# Shaping a nanobody against YoeB

The target is the endoribonuclease YoeB from Enterococcus: MGYNVKIKKNARKDLPKLKSVNLASKFDELIKVIKENPFQTPPPYEKLTGLPYYSRRLNIKHRLVYSVEEESKTITILSVWSHYERGL

The starting nanobody: QVQLQESGGGLVQAGGSLRLSCAVSGITVSDAHMYWYRQAPGKQRELVAIITDFGYTKYADSAKGRFTISRDNTKNTVYLQMDNLKPEDTAVYYCNAELDGVDYWGQGTQVTVSS

Structure prediction before any mutation:
Amino acid sequence: MGYNVKIKKNARKDLPKLKSVNLASKFDELIKVIKENPFQTPPPYEKLTGLPYYSRRLNIKHRLVYSVEEESKTITILSVWSHYERGL
Amino acid sequence: QVQLQESGGGLVQAGGSLRLSCAVSGITVSDAHMYWYRQAPGKQRELVAIITDFGYTKYADSAKGRFTISRDNTKNTVYLQMDNLKPEDTAVYYCNAELDGVDYWGQGTQVTVSS
């Protein structure tokens, strides 16, 4: 039994960017992993400090950020493109 | 039309505090990534703080521990709380919104920290 995956509107708008930098297959790989078990390691994940969200690397620049609702078995993809790479 | 208007700048003594506000119209702040930048005379503009559309915050090393970015979605406003201010914080502070790859900028507010 796995999780349902939803993609937040703003994250969905960034999906085409993944293809342009050859991250589509990595994205699909991570979705398969978290859909079965959102806390599976390997690959590693981080819990974002101060937020109930989790992060996994797509590459050195970009991260997949998601939330997990256990009661409804729902994962929501919040981000696929790290906008804060602007120097922080 | 999108407008960002900063306020709350001014003259303050070192060790003091200011809260900057960025009132936004034409877009919803929770749909955008919101930023504070600053530019001191003769220096390049530098990023100070970020709050992403999903609420994740991040700070420049010079601001960490002293500055806090926040937003109030009901007022469509972003804030920068600046504590323990130093003369080195003297700059024009700019609010910036990023939505769908487009950047919108405010006109800036002057912060002057005297010793």
């Amino acid at each position: 039994m796995g999780y349902n995956v939803k993609i937040k509107k703003n994250a969905r708008k960034d999906l085409p960017k993944l293809k342009s930098v050859n991250l589509a297959s990595k994205f699909d790989e991570l979705i398969k992993v978290i859909k079965e078990n959102p806390f599976q390691t390997p690959p590693p994940y981080e819990k974002l400090t101060g937020l109930p969200y989790y992060s996994r690397r797509l590459n050195i620049k970009h991260r997949l950020v998601y939330s997990v609702e256990e009661e409804s078995k729902t994962i929501t993809i919040l981000s696929v493109w790290s906008h804060y790479e602007r120097g922080l | 039309q999108v407008q960002l208007q900063e306020s709350g700048g001014g003259l303050v003594q070192a060790g003091g505090s200011l809260r900057l506000s960025c009132a936004v119209s034409g877009i919803t702040v929770s749909d955008a990534h919101m930023y504070w930048y600053r530019q001191a005379p003769g220096k390049q503009r530098e990023l100070v703080a970020i709050i992403t559309d999903f609420g994740y915050t991040k700070y420049a090393d010079s601001a960490k521990g002293r500055f806090t970015i926040s937003r109030d979605n009901t007022k469509n406003t972003v804030y920068l709380q600046m504590d323990n201010l130093k003369p080195e914080d003297t700059a024009v502070y700019y609010c910036n919104a990023e939505l769908d790859g487009v950047d919108y900028w405010g006109q800036g507010t002057q912060v002057t920290v005297s010793s």

Every structure and every effect on binding described here was predicted by computer, not measured.

## CDR2 and its neighbors

The first mutant carried F54→L in the binder's CDR2 (numbering is sequential along each chain, not an antibody scheme). F54 had rested against YoeB's Y53, V65, L78 and S79. The model judged the mutant less likely to bind, so the starting design remained the template, the best design so far and the basis for the next mutant. No reliable pose emerged. Leucine probably filled this largely hydrophobic patch less well than a broad aromatic ring.

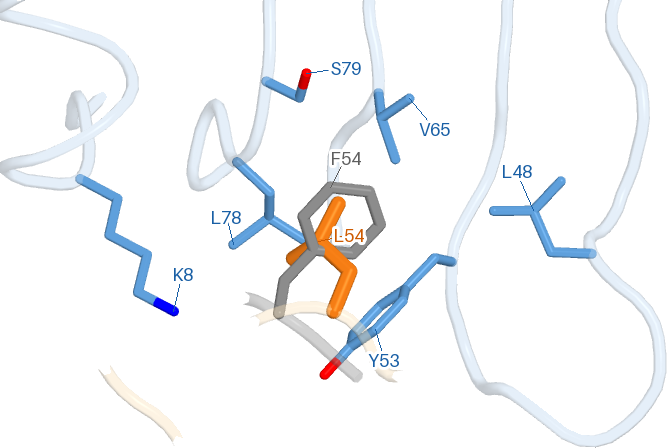
F54→L beside YoeB's Y53, V65, L78 and S79, with the old side chain gray, the new one orange and target residues blue. These views use one predicted model apiece and draw its polar contacts as dashes; the description keeps to bonds found in a majority of the models.

Next came D31→Y and I50→F. The binder's D31 had made a backbone hydrogen bond to YoeB's N10, while I50 lay against the target's Y84 and L88. Predicted binding was about as likely as before, and the template stayed. Y31 leaned on N10 and F50 additionally reached YoeB's E85, but the binder's D53 lost its hold on N10. Gains and losses may have cancelled.

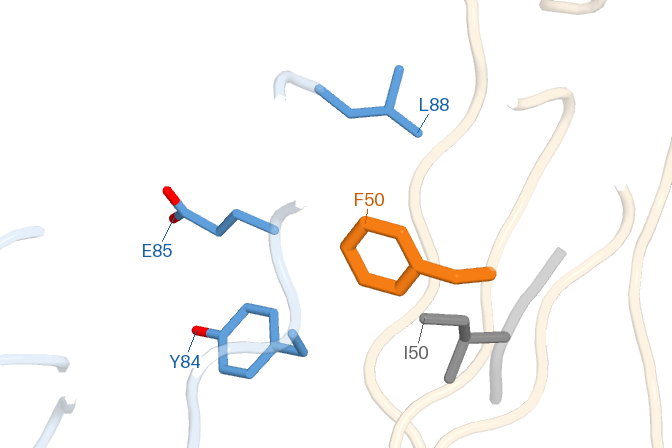
I50→F with YoeB's Y84, E85 and L88.

D31→Y was also paired with Y56→R, changing the same partner of YoeB's N10 along with a ring that touched the target's L48, L51 and Y84. By the model, this mutant was about equally likely to bind, and it was not kept. Y31 again met N10, and R56 only grazed YoeB's L48 and T49. New hydrogen bonds from the binder's H33 and Y35 to the target's backbone may have offset the lost packing.

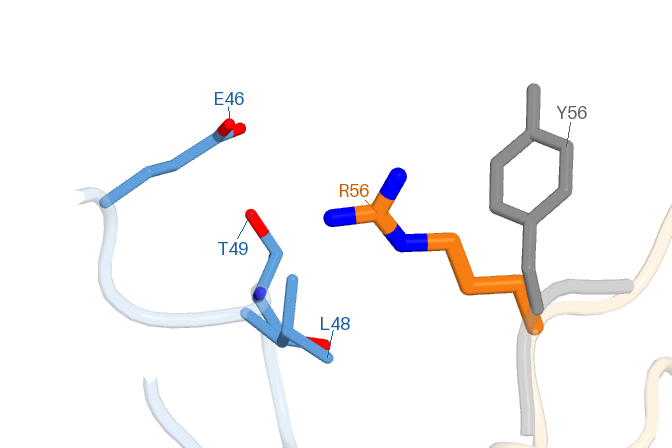
Y56→R near YoeB's E46, L48 and T49, with the old binder laid onto the new pose.

Another mutant combined H33→L, F54→Y and Y56→F. H33 had touched and hydrogen-bonded to YoeB's H83, F54 occupied the patch around the target's V65, and Y56 met its L48, L51 and Y84. The model found this design more likely to bind, and it became the template.

All three positions kept their packing partners. Hydrogen bonds to H83 disappeared, while the binder's D53 gained a salt bridge to YoeB's K8. These contacts do not clearly explain the gain, and no single substitution can take the credit.

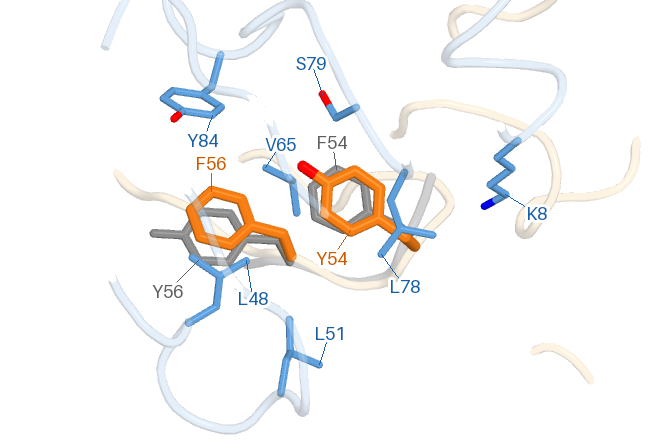
F54→Y and Y56→F among YoeB's L48, L51, V65, L78 and Y84.

## Along YoeB's C-terminal tail

I50→V, Y59→Q and D103→E arrived together. In the template, I50 touched YoeB's Y84, while Y59 only brushed the target's L88 and D103 hardly reached its R86. Binding became more likely in the model, and all three were carried forward. V50 contacted both Y84 and L88, Q59 stayed peripheral, and E103 formed a salt bridge with R86. Glutamate's extra reach is a plausible contributor, though it was not tested alone.

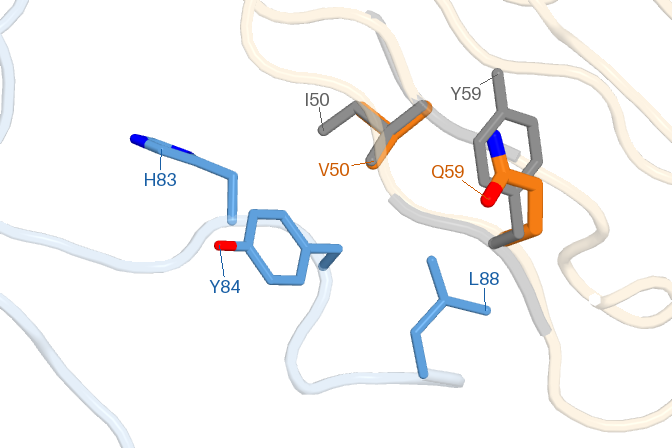
I50→V and Y59→Q near YoeB's H83, Y84 and L88.

The next substitutions were L33→R, G55→A and Q59→Y. L33 had sat against YoeB's H83, with G55 and Q59 skimming the target's L51 and L88, respectively. This mutant was less likely to bind, by the model, and was dropped. R33 kept the packing, hydrogen-bonded to H83 and made a salt bridge with YoeB's D14, while the other two remained marginal. Those attractive contacts leave the setback unexplained, although stripping water from an arginine can be costly.

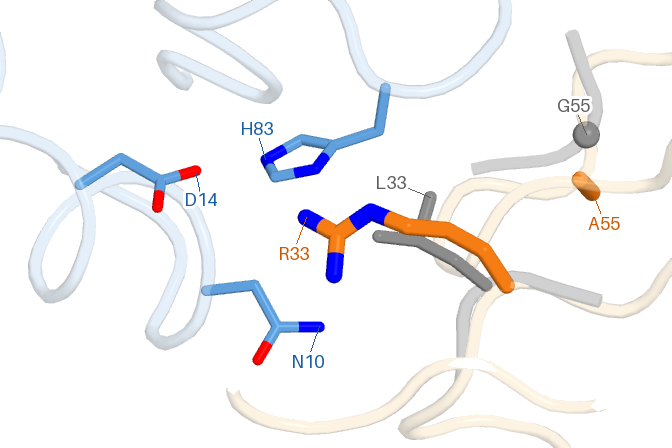
L33→R and G55→A with YoeB's N10, D14 and H83.

## CDR3 and the surrounding loops

D100→L replaced a CDR3 aspartate that had formed a salt bridge with YoeB's K13. The model rated the mutant more likely to bind, making it the new template.

The nanobody shifted its pose. L100 settled on YoeB's Y53 and V65, where the binder's Y54 had been, and Y54 moved to the target's I60 and K61. The binder's D31 left N10 for YoeB's L48, T49 and R63. A leucine can cover hydrophobic surface where a charged aspartate would be uncomfortable, which probably made this arrangement accessible. One substitution had changed the partners of residues well beyond its own loop.

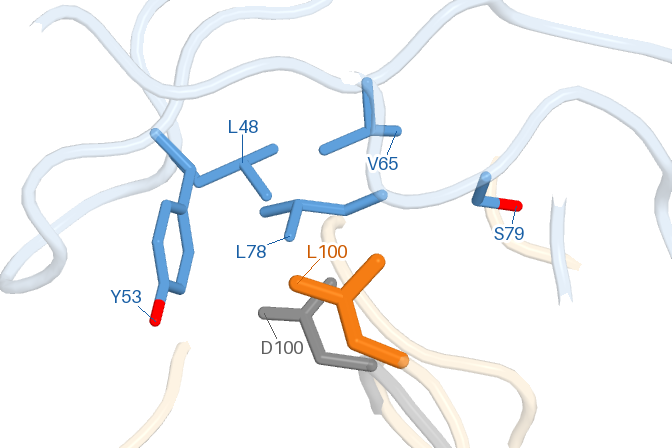
D100→L beside YoeB's Y53, V65 and L78, with the old binder laid onto the new pose.

V50→I and Y54→F then restored two starting residues. V50 had been touching YoeB's Y84 and L88, and Y54 its I60 and K61. The computed result was a design far less likely to bind, so the template held. The pose moved back toward the original, with F54 on the target's V65 patch and I50 against its H83 and Y84. Phenylalanine may have competed with the binder's L100 for that patch, but its effect cannot be separated from the isoleucine's.

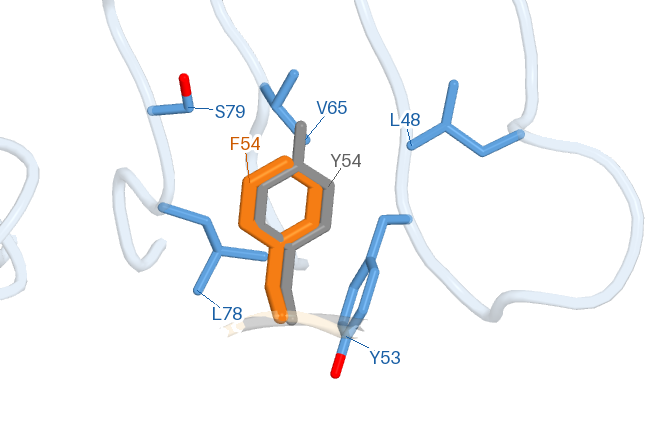
Y54→F near YoeB's Y53, V65, L78 and S79, with the old binder laid onto the new pose.

T52→Y, Y54→N and N96→R followed. T52 had rested on YoeB's Y84 and Y54 on its I60 and K61, while N96 hydrogen-bonded to its R86. By the model, binding was far less likely, and none was kept. In a shifted pose, Y52 still met Y84, N54 scarcely reached the target's R57 and I60, and R96 bonded to its H83 backbone. The binder's Y35 lost its grip on R86. Added bulk at two positions and a missing ring at the third may together have unseated the interface.

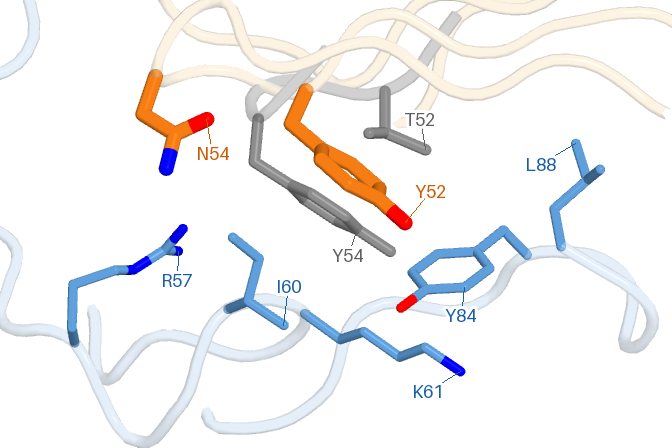
Y54→N and T52→Y with YoeB's R57, I60, K61 and Y84.

Another mutant brought together Y35→V, L100→Q and E103→G. Y35 had packed against and hydrogen-bonded to YoeB's Y84 and R86, L100 covered the target's Y53 and V65, and E103 paired with R86. It proved far less likely to bind in the model and was discarded. There was no dependable pose, plausibly because the substitutions removed support from the tail and the hydrophobic patch at once.

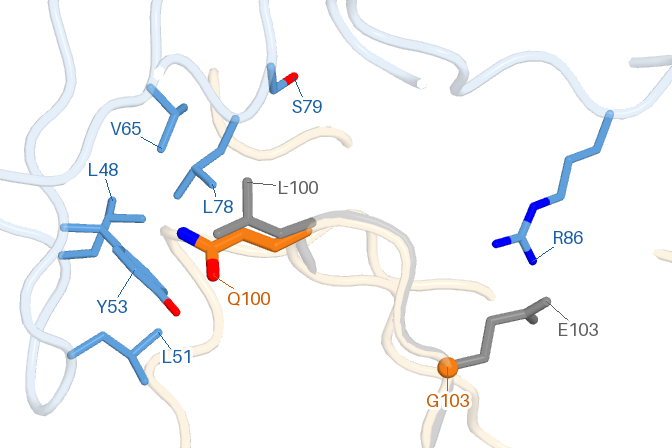
L100→Q and E103→G laid onto the template's pose, near YoeB's Y53, V65 and R86.

Y54→H, K58→W and L99→S were tried next. Y54 had contacted YoeB's I60 and K61, K58 lay along its L88 and bonded to that residue's backbone, and L99 touched its L51. The model considered the mutant far less likely to bind, leaving the template unchanged. The complex could not be placed with confidence. Lost hydrophobic contact or an ill-fitting tryptophan could each have contributed.

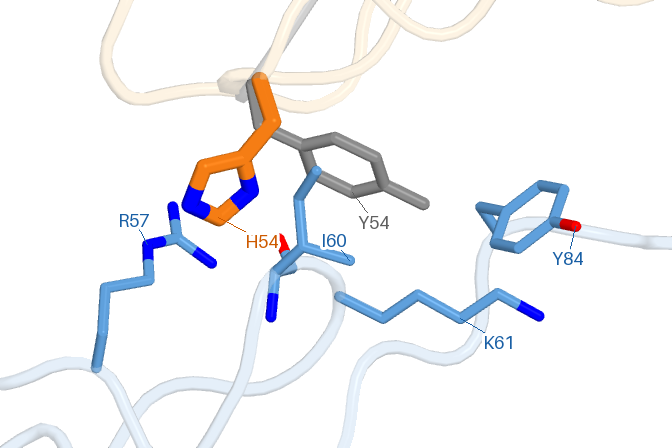
Y54→H laid onto the template's pose, beside YoeB's R57, I60, K61 and Y84.

Then came D31→L, E98→D and L100→N. D31 had engaged YoeB's L48, T49 and R63, E98 made a salt bridge with its R86, and L100 sat on its Y53 and V65. Binding was predicted to be far less likely, and the mutant was set aside. The pose shifted, returning L31 to the target's N10 and N100 to its K13, while D98 had no lasting contact. This fits the idea that a hydrophobic residue at 100 supported the newer pose, without isolating it.

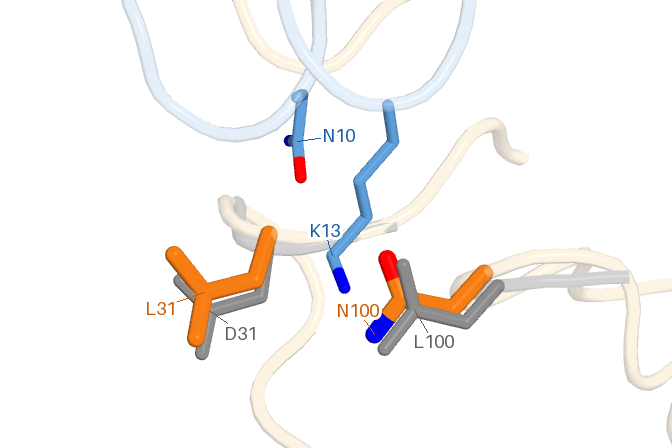
L100→N and D31→L near YoeB's N10 and K13, with the old binder laid onto the new pose.

## CDR2 and the surface around YoeB's R63

D53→Y was combined with Q59→F. The binder's D53 had formed salt bridges with YoeB's R57 and R63, whereas Q59 merely brushed the target's L88. By the model, this mutant was far more likely to bind, and it became the template.

The binder's new Y53 lay against YoeB's R63 and S82, and F59 remained at the fringe. Its L33 also reached S82, and its T52 bonded to the target's I60 backbone, although E98 lost its salt bridge. An aromatic ring can lie along arginine's flat charged group, which may have been worth more here than exposed charge pairs.

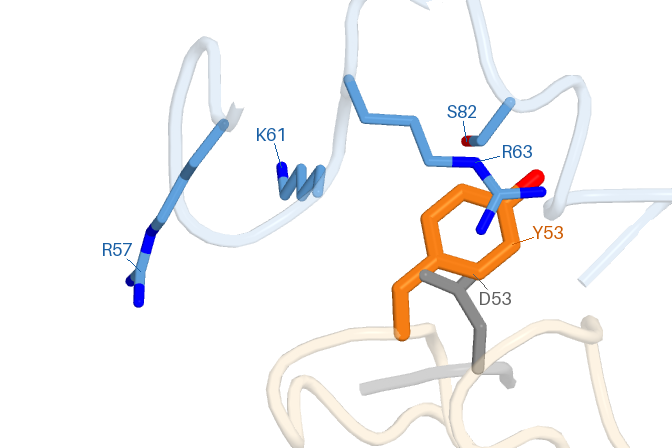
D53→Y among YoeB's R57, K61, R63 and S82.

The following mutant carried D31→L, Y53→Q and K58→L. D31 had contacted YoeB's L48, T49 and R63, close to the like-charged E46. The binder's Y53 met R63 and S82, and K58 held the target's L88 and paired with its E85. The model made binding far less likely, and the template stayed. No convincing pose formed. Any relief of repulsion near E46 was presumably outweighed by the loss of the ring, the lysine's bonds or D31's own contacts.

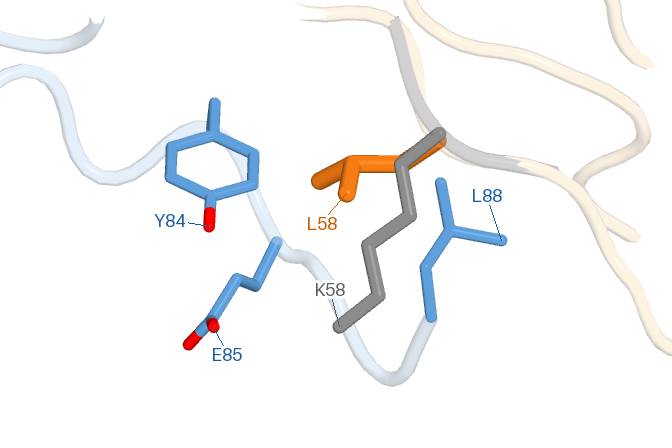
K58→L laid onto the template's pose, near YoeB's Y84, E85 and L88.

Y53→D, on its own, put aspartate back in place of the binder's ring against YoeB's R63 and S82. The reversion was far less likely to bind, by the model, and was not kept. The nanobody slid toward its early pose, with D53 engaging the target's K8 and N10. Because F59 was still present, this points to the tyrosine as the main source of the earlier gain. Aspartate found partners in either pose, so it may have done little to favor one.

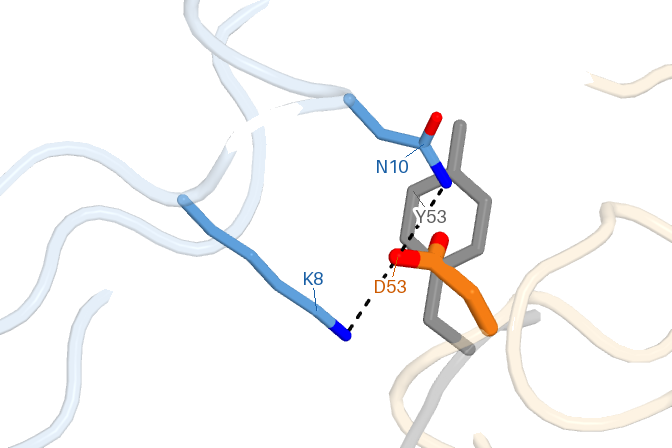
Y53→D beside YoeB's K8 and N10, with the old binder laid onto the new pose.

S30→T, Y54→D and F59→V came as a group. S30 had only grazed YoeB's R63 and F59 its L88, while Y54 nestled against the target's R57, I60 and R63. The prediction was that this mutant was far less likely to bind, so the template stood. It gave no trustworthy pose. Losing the ring at 54 is the likeliest cause, since the other positions contributed little contact, but it was not isolated.

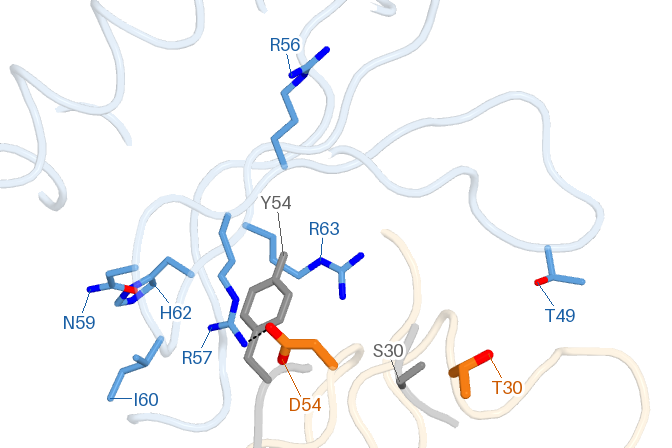
Y54→D and S30→T with YoeB's T49, R57, I60 and R63.

Y53→N placed a small, neutral amide where the binder's tyrosine had met YoeB's R63 and S82. According to the model, binding became far less likely, and the tyrosine was retained. No settled pose appeared. Since neutral asparagine fared poorly, as aspartate had, the position probably needed the large ring and not simply the removal of a negative charge.

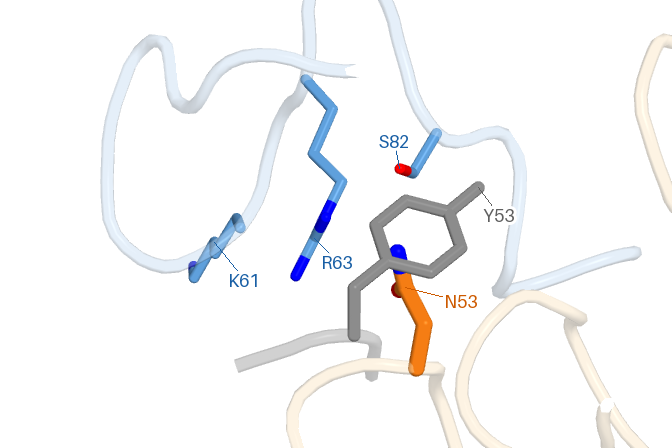
Y53→N near YoeB's K61, R63 and S82.

## What YoeB wants from a binder

The best design overall was the template established by D53→Y and Q59→F: QVQLQESGGGLVQAGGSLRLSCAVSGITVSDALMYWYRQAPGKQRELVAVITYYGFTKFADSAKGRFTISRDNTKNTVYLQMDNLKPEDTAVYYCNAELLGVEYWGQGTQVTVSS

Relative to the start, it carried H33→L, I50→V, D53→Y, F54→Y, Y56→F, Y59→F, D100→L and D103→E. The model placed its interface confidently and rated it far more likely to bind.

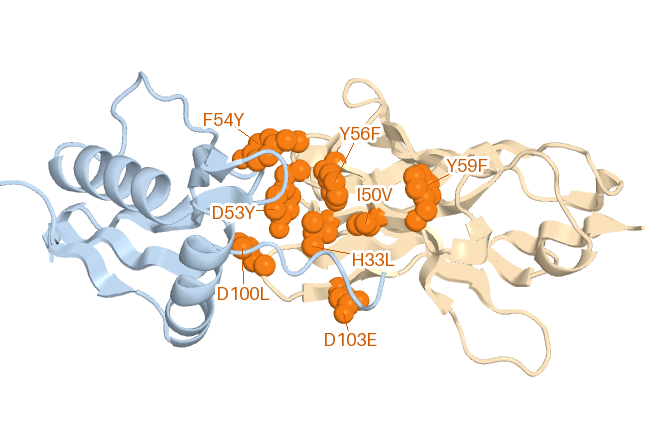
The whole final complex, with YoeB pale blue, the binder pale orange and side chains that differ from the start as orange spheres.

The predictions most clearly favor two binder residues, each supported by a single substitution: tyrosine at 53 against YoeB's R63 and S82, and hydrophobic leucine at 100 on YoeB's Y53 and V65. They also favor tyrosine at binder position 54, against the target's R57, I60 and R63, although every replacement of it came with other changes.

Along YoeB's tail, the evidence is less direct. The favored design surrounded the target's R86 with hydrogen bonds from Y35, Y37 and N96 and a negative charge from E103. Its nonpolar L33, V50 and F56 covered the target's Y84, and its K58 paired with the target's E85.

The predictions argue against small polar residues at binder positions 53, 54 and 100, and against stripping away the partners of YoeB's R86. They also discourage choosing a side chain merely because an opposite charge lies nearby: at both 53 and 100, modelled binding improved when a salt-bridging aspartate gave way to a residue that packed against the target.